Interviewer: The target is a bacterial STAS domain-containing protein: MGHFQVDIQFADDVAIFKTSGYINDLGGEKIEKQCEDVLREGYRKVIINLSDSPIINSIGISILIGIVDRINKAEGNVFFTNVTNSNSRVFDFMGLSKYAPIFRTVEDAVRHVSGQA

The starting antibody Fv, numbered sequentially along each chain, is: VH: QVQLVQSGGGVVQPGRSLKLSCLASGYNFDDYAMNWVKQRPGRGLEWIGRISSNGRLIHYNQDFKDRFTISRDKSKNTLYLQMNSLRPEDTAVYYCARLDLFYLFDWGQGTLVTVSS VL: DIQMTQSPSTLSASVGDRVTITCKASENIYDVLSWYQQKPGKAPKLLIYGASTLQTGVPSRFSGSGSGTDFTLTISSLQPDDFATYYCGQGMRPPGTFGQGTKVEVK

Folding the sequences together gives this model.
């Protein structure tokens, strides 16, 4: 058991990924695949809910940076939610939070996106 | 207070077209996705489709995809349902509804469409 | 597609009765479940969202519970205004889907 999973929900024009499990190279690649799928369907706003993925290794971080870059280049935006304090510090150190803002909850992120005209 | 005022229904012959309207007030129309829901006489609720707040993403129930088109006009605060090639089974009350997150918070009063020879 | 199944289809009850309606989803929908009330000739009205959160203006005799695939709507003491048809629904993944409805009628 312990399989990495990405569950997907849609609110308005936002795709919401809830990841479960360890974000390493394999987990990161599954997130990346989902991002490509929703981009193909026309989504440009992606929320990544990390409530069930508290552990992310350095390869996983690198993949997340690549995902944010890929979506930003498609004129989209990425947001993270439910990030642990330790992961938040890593995101800040790596400069990731500058390009992909962190919100406490999915609801906060969705409200921010809807209210940002 | 949120109001969704519907219009455009009536009695039509098979093969004809109708365009239903849903005028929104009491909230910022541009901030929310909108849905159409069908209810045949004496039957349950059937989802037709939804359109994102910016109008760029539209999802349809496969049963309606070929004949129904959802659109919105931000300048008129109005949601539309274009129904083509109408059939007797399209006889129903059609509701518009405002989507917030995943839920239909506000509903229009419904518009009756009757398709008969 | 996520299928929503309600039970029972029809329920006969008297004022003051405790009424329970169940809704089962064909796959995990977490707590992303809504309940709607519809009276004859009227539009549906949102009662409960997020499985258990009452919409503004909904009387406290209504409550919702459950998560995953099994959900329940409860009316603790049925009132005359509560005779109606009730629907569960999910909108987290297109296509949105509704249960077939539960008609609560006077005994």
């Amino acid at each position: 058991m312990g399989h990495f999973q990405v569950d997907i929900q849609f609110a308005d024009d936002v795709a919401i990924f809830k990841t479960s499990g360890y974000i390493n190279d394999l987990g990161g690649e599954k997130i990346e695949k989902q991002c490509e799928d929703v981009l193909r369907e026309g989504y440009r706003k992606v929320i990544i809910n990390l409530s069930d993925s508290p552990i992310i290794n350095s390869i996983g971080i690198s993949i997340l940076i690549g995902i944010v870059d890929r979506i930003n280049k498609a004129e989209g935006n990425v947001f993270f939610t439910n990030v642990t304090n330790s992961n938040s510090r890593v995101f800040d150190f790596m400069g990731l939070s500058k390009y992909a803002p962190i919100f406490r909850t999915v609801e906060d992120a969705v409200r921010h996106v809807s209210g940002q005209a | 207070q949120v109001q969704l005022v519907q219009s455009g229904g009536g009695v039509v012959q098979p093969g004809r077209s109708l365009k239903l309207s849903c005028l929104a007030s009491g909230y910022n129309f541009d901030d929310y996705a909108m849905n159409w829901v069908k209810q045949r006489p004496g039957r349950g609720l059937e989802w037709i489709g939804r359109i994102s707040s910016n109008g760029r993403l539209i999802h349809y129930n496969q049963d309606f995809k070929d004949r129904f088109t959802i659109s919105r006009d931000k300048s008129k605060n109005t949601l539309y349902l274009q129904m083509n090639s109408l059939r007797p089974e399209d006889t129903a009350v059609y509701y518009c509804a405002r989507l917030d997150l995943f839920y239909l918070f506000d509903w229009g009063q419904g518009t009756l469409v009757t398709v008969s020879s | 597609d996520i299928q929503m199944t309600q039970s029972p289809s029809t329920l006969s009850a008297s004022v003051g009765d405790r009424v329970t309606i169940t809704c089962k989803a064909s796959e995990n929908i977490y707590d992303v479940l809504s309940w709607y009330q519809q009276k004859p000739g009227k539009a549906p009205k949102l009662l409960i969202y997020g499985a258990s959160t009452l919409q503004t203006g909904v009387p406290s005799r209504f409550s919702g519970s459950g998560s995953g695939t099994d959900f329940t709507l409860t009316i603790s003491s049925l009132q005359p205004d509560d005779f109606a048809t009730y629907y569960c629904g999910q909108g987290m993944r297109p296509p949105g889907t509704f249960g077939q409805g539960t008609k609560v009628e006077v005994k």

Where do they meet?

Designer: Mainly along the target's strand and loop from Asp7 to Asp13, plus its Tyr43 and the helix bearing Val110. All structures and effects on binding here come from prediction, not laboratory measurement.

Interviewer: Would heavy S52F/S53T bind better or worse than the reference, currently the starting design?

Designer: Far worse, by prediction, with no reliable pose. In CDR-H2, Ser52 rests against target Asp13, and Ser53 hydrogen-bonds to Asp12 through backbone and side chain. Larger residues may crowd this acidic loop.

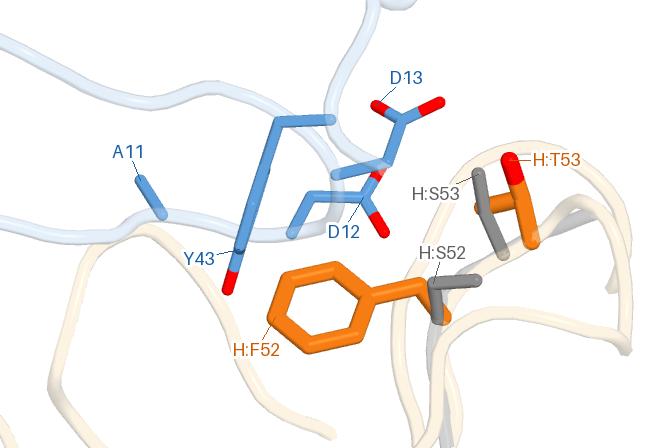
Heavy S52F/S53T overlaid on the reference pose near target Asp12 and Asp13, with old side chains gray, new ones orange and target residues blue. The close-ups each come from a single predicted structure, whose polar contacts are dashed; the text counts only contacts that most of the models share.

Interviewer: How does heavy L101T with light V32F affect recognition?

Designer: Predicted recognition suffers badly, leaving the docking uncertain. Heavy Leu101 in CDR-H3 lies against target Val110, while light Val32 in CDR-L1 only grazes Gln9. Threonine offers less hydrophobic surface, though either edit could be responsible.

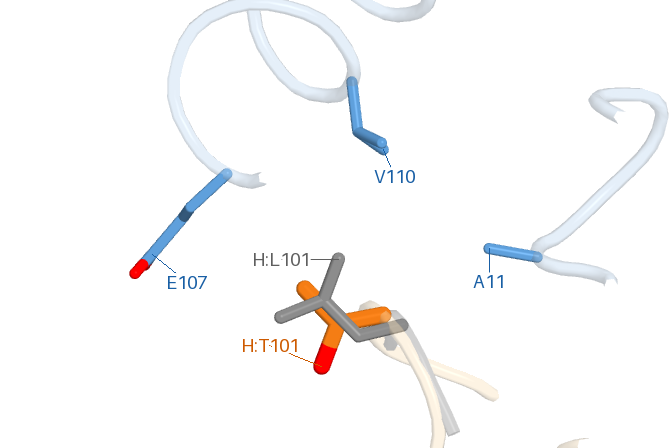
Heavy L101T overlaid on the reference pose near target Glu107 and Val110.

Interviewer: How does heavy A33K with light P94V fare?

Designer: Far worse, with no dependable pose predicted. Heavy Ala33 in CDR-H1 touches target Asp12, and light Pro94 in CDR-L3 meets Phe10. Lysine may lack room despite its complementary charge, or losing proline may loosen the loop.

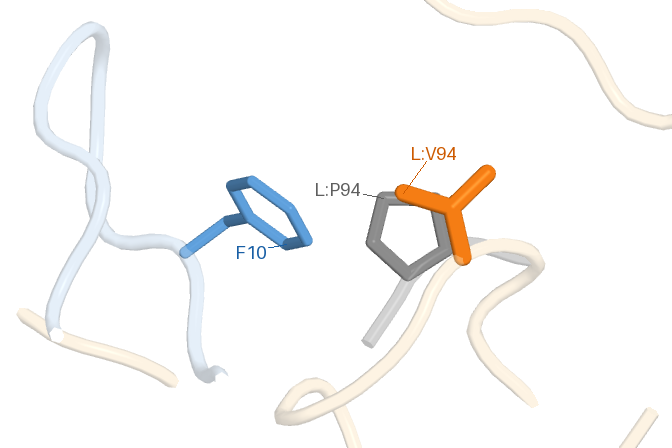
Light P94V overlaid on the reference pose near target Phe10.

Interviewer: What does light V32E alone do to the complex?

Designer: It greatly weakens the predicted complex, which has no settled pose. Valine's contact with target Gln9 is marginal, so the likelier problem is adding a negative charge beside a strand already carrying Asp7.

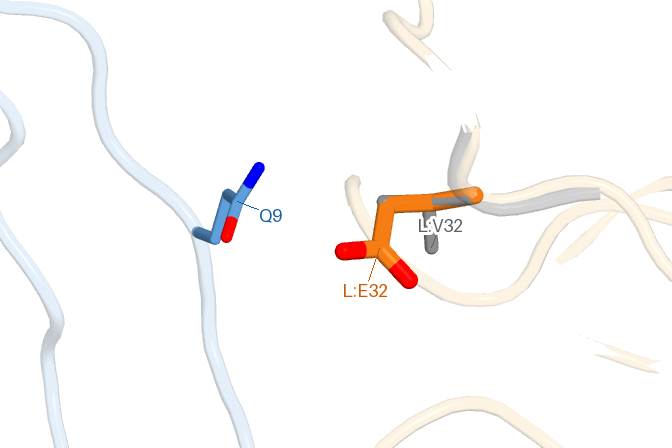
Light V32E overlaid on the reference pose near target Gln9.

Interviewer: Would heavy N54S with light R93G bind better or worse?

Designer: Much worse, the model suggests, and its placement is unclear. Heavy Asn54 hydrogen-bonds to target Asp13, and light Arg93 leans on Ile8. Glycine removes that side chain and may make CDR-L3 too flexible, but neither edit is isolated.

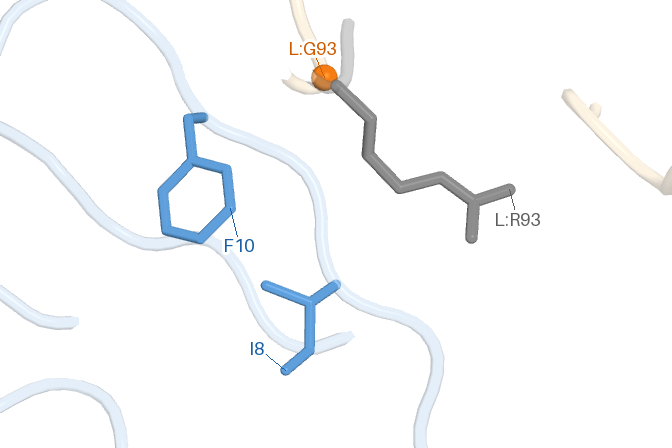
Light R93G near target Ile8 and Phe10.

Interviewer: What is the effect of heavy D31A/F105V on recognition?

Designer: Predicted recognition improves, making this the reference. Heavy position 31 skims target Asp12 and Ser114 before and after, and position 105 makes no lasting contact. Removing an acid near Asp12 may ease repulsion, though the valine could also contribute. Light Arg93 stops packing against target Ile8, instead hydrogen-bonding to its backbone and touching Phe10.

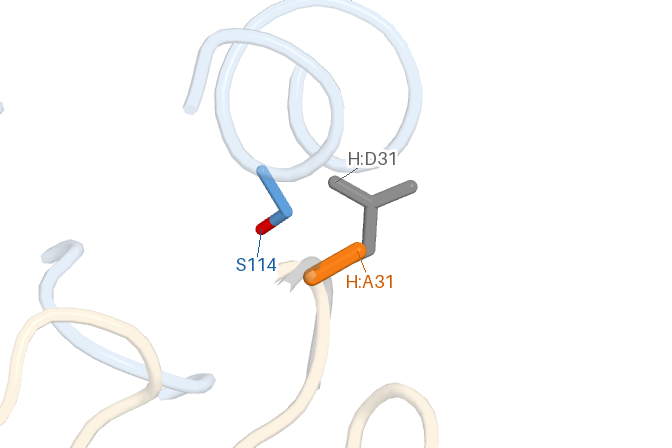
Heavy D31A near target Ser114.

Interviewer: How does heavy S53P/L101I with light R93L compare?

Designer: It is predicted to fare far worse, without a trustworthy pose. Proline cannot donate heavy Ser53's hydrogen bonds to target Asp12, and leucine lacks light Arg93's polar tip. Isoleucine also reshapes the side chain facing target Glu107 and Val110.

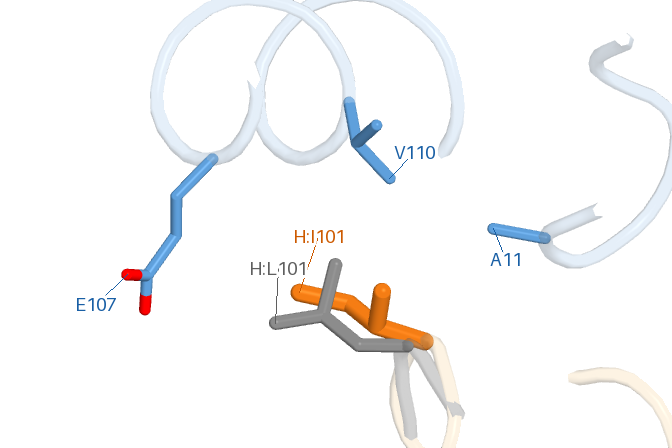
Heavy L101I overlaid on the reference pose near target Glu107 and Val110.

Interviewer: What does heavy N54T/H59F/L101Y do to the strength of the complex?

Designer: It weakens it sharply in the prediction. Heavy Thr54 loses the hydrogen bond to target Asp13, and Phe59 still lies against Tyr43 but lacks histidine's hydrogen bond. Heavy Tyr101 adds target Val106 to its contacts, which apparently fails to compensate.

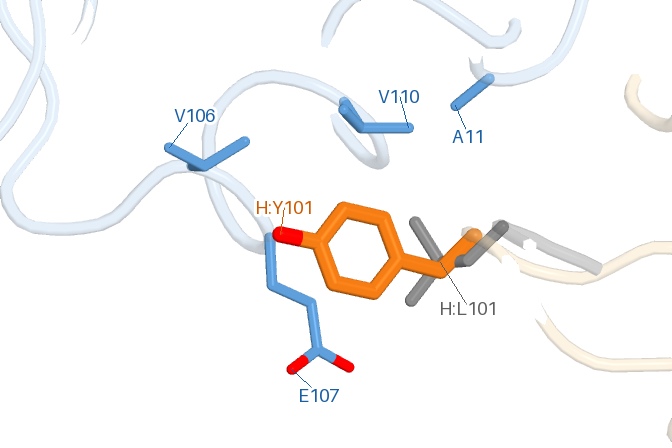
Heavy L101Y near target Val106, Glu107 and Val110.

Interviewer: Would heavy A31T/S53R with light R93I bind better or worse?

Designer: Far worse, as modelled, with no convincing pose. Heavy Ala31 is peripheral, so I suspect the other edits. Arginine may be too long for heavy Ser53's place against target Asp12, and isoleucine's side chain cannot hydrogen-bond to Ile8's backbone.

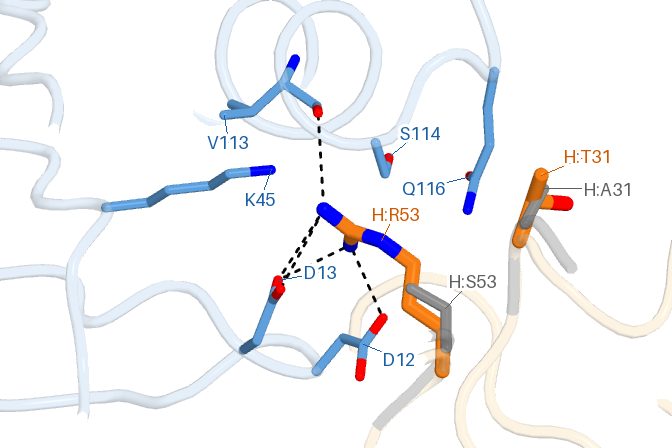
Heavy A31T/S53R near target Asp12, Asp13 and Ser114.

Interviewer: How does heavy R50Y/S52G/L101W affect recognition?

Designer: Computed recognition drops steeply, and no clear pose emerges. Heavy Arg50 brushes target Phe10 to Asp12 and Tyr43, Ser52 meets Asp13, and Leu101 meets the helix. Lost charge, a looser loop or tryptophan's bulk could each matter.

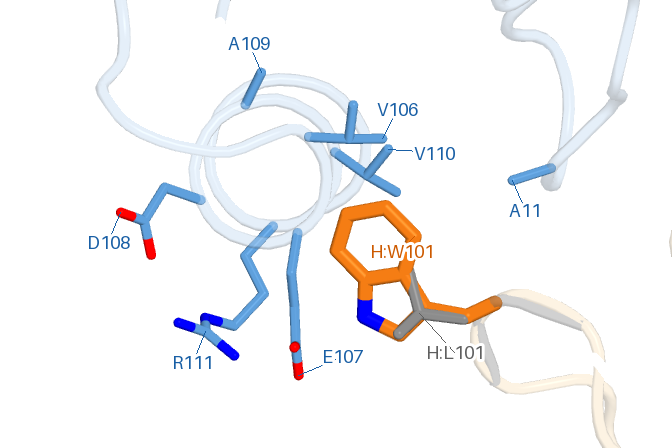
Heavy L101W overlaid on the reference pose near target Glu107, Val110 and Arg111.

Interviewer: How does light I29L fare?

Designer: Better, by prediction, and it becomes the reference. Neither side chain holds a contact with the target, so the interface doesn't explain this. Leucine may subtly reposition CDR-L1.

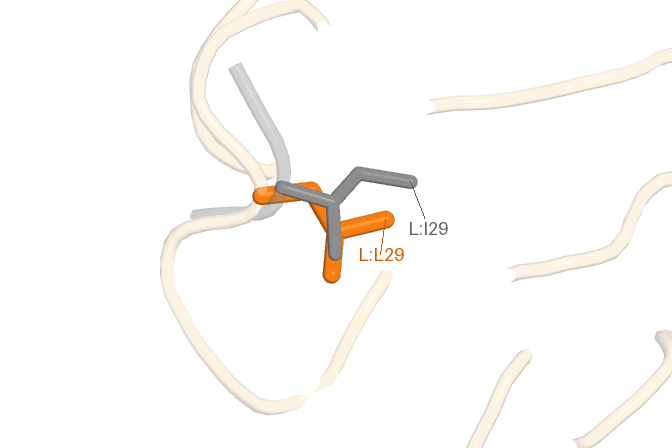
Light I29L, with no target residue close enough to draw.

Interviewer: What does heavy A31L with light Y30F/V32Y do to the complex?

Designer: It strengthens the modelled complex, and all three edits carry forward. Light Tyr32 packs against target Gln9, which valine hardly reached. Light Phe30 gives up a hydrogen bond to Asp7 but stays against Asp7 and Lys18. Heavy Leu31 extends loosely toward target Ser114 and Gly115. Fuller coverage may explain the gain, and light position 32 evidently can accommodate a ring.

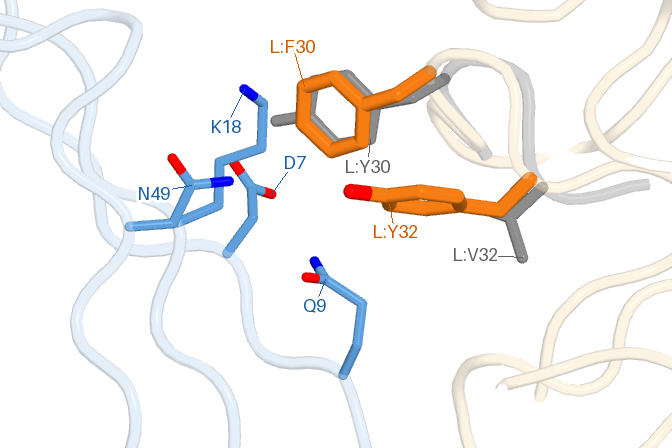
Light Y30F/V32Y near target Asp7, Gln9 and Lys18.

Interviewer: Would heavy L31Y bind better or worse than that reference?

Designer: Worse, the model says. Tyrosine settles against target Gly115 but loses leucine's glancing contacts with Asp12 and Ser114. A rigid ring may fit this edge less well.

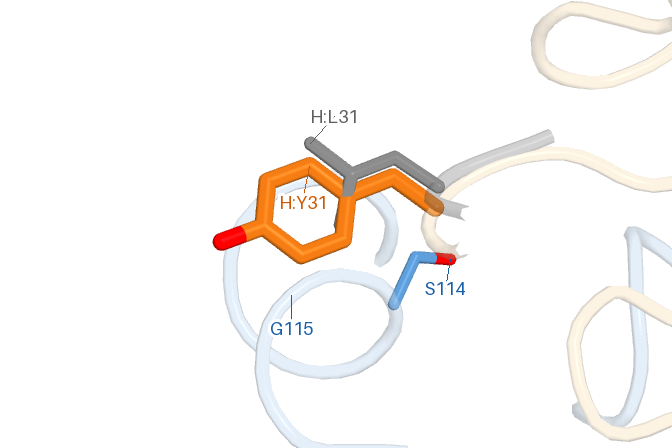
Heavy L31Y near target Ser114 and Gly115.

Interviewer: What is the effect of heavy N54Y on recognition?

Designer: Predicted recognition suffers. Asparagine's hydrogen bond to target Asp13 disappears, and the ring merely brushes Asp13 and Lys45, apparently adding bulk for little return.

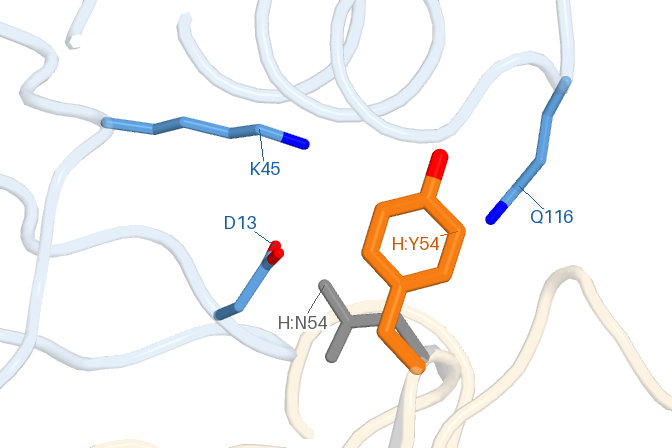
Heavy N54Y near target Asp13 and Lys45.

Interviewer: How does heavy N54K fare?

Designer: About equally in the prediction, so the reference stays. Lysine makes no persistent contact, while heavy Leu31 gains packing against target Gly115. The Asp13 hydrogen bond therefore seems dispensable, perhaps because a positive charge near the acidic loop offsets its loss.

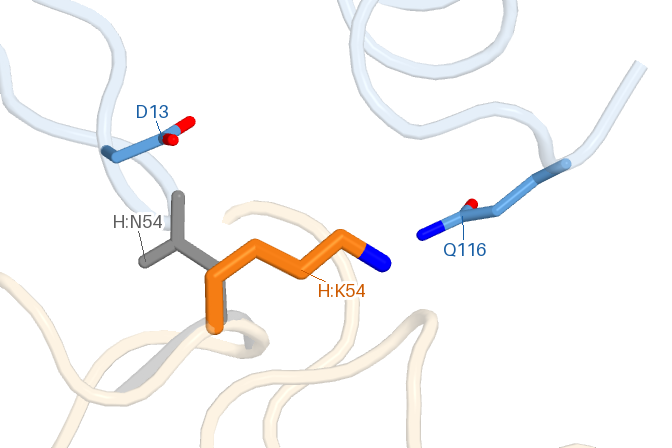
Heavy N54K near target Asp13 and Gln116.

Interviewer: What does heavy A33G with light G91A do to the complex?

Designer: It is predicted to strengthen it, and both edits are kept. Heavy Gly33 makes a backbone hydrogen bond to target Asp12, which alanine scarcely touched, while light position 91 still only grazes Phe10. Heavy Arg50 loses a hydrogen bond to Phe10's backbone, and Ser52 its packing against Asp13. Removing the methyl group may let Asp12 approach, though the light edit could contribute.

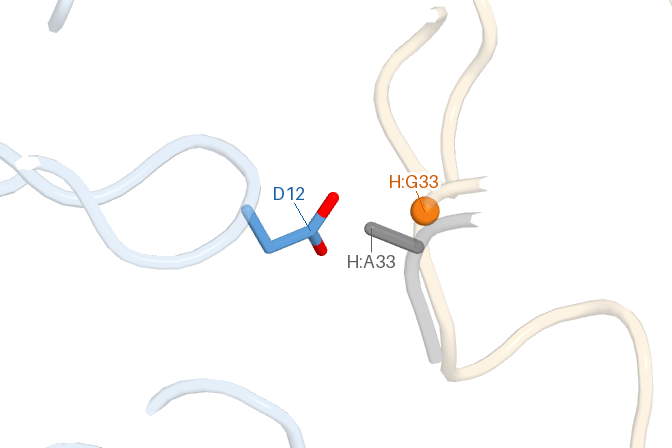
Heavy A33G near target Asp12.

Interviewer: Which design is best overall?

Designer: That one, with heavy D31L/A33G/F105V and light I29L/Y30F/V32Y/G91A. It is predicted to bind far better than the start, with a confidently modelled interface: VH: QVQLVQSGGGVVQPGRSLKLSCLASGYNFDLYGMNWVKQRPGRGLEWIGRISSNGRLIHYNQDFKDRFTISRDKSKNTLYLQMNSLRPEDTAVYYCARLDLFYLVDWGQGTLVTVSS VL: DIQMTQSPSTLSASVGDRVTITCKASENLFDYLSWYQQKPGKAPKLLIYGASTLQTGVPSRFSGSGSGTDFTLTISSLQPDDFATYYCGQAMRPPGTFGQGTKVEVK

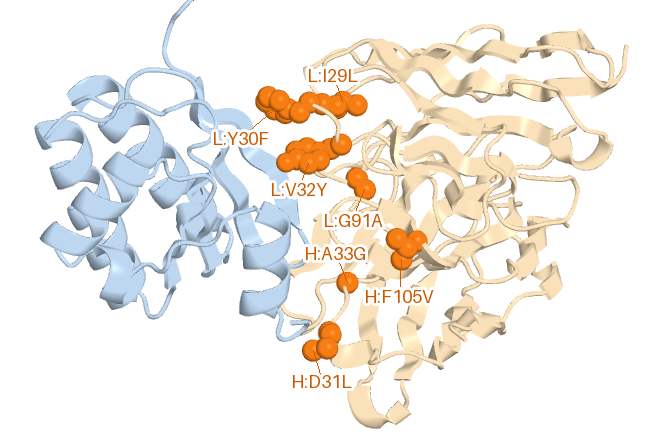
The final complex, with the target pale blue, the binder pale orange and side chains differing from the start as orange spheres.

Interviewer: What does this target want from a binder?

Designer: The predictions favor small residues around its Asp12, with heavy Gly33 and Ser53 supplying hydrogen bonds. Its strand takes aromatic packing from heavy Phe102 and light Phe30 and Tyr32, backbone hydrogen bonds from light Met92 and Arg93, and contact from light Pro94. Heavy Leu57 and His59 cover target Tyr43, the histidine adding a hydrogen bond. At the helix, heavy Leu101 meets Val110 and Asp100 forms a salt bridge with Arg111, while heavy Leu31 reaches Gln116.

The predictions disfavor glutamate at light 32 and tyrosine at heavy 31 or 54. They also suggest keeping heavy Ser52, Ser53 and Leu101 and light Arg93, although those were only ever replaced alongside other edits.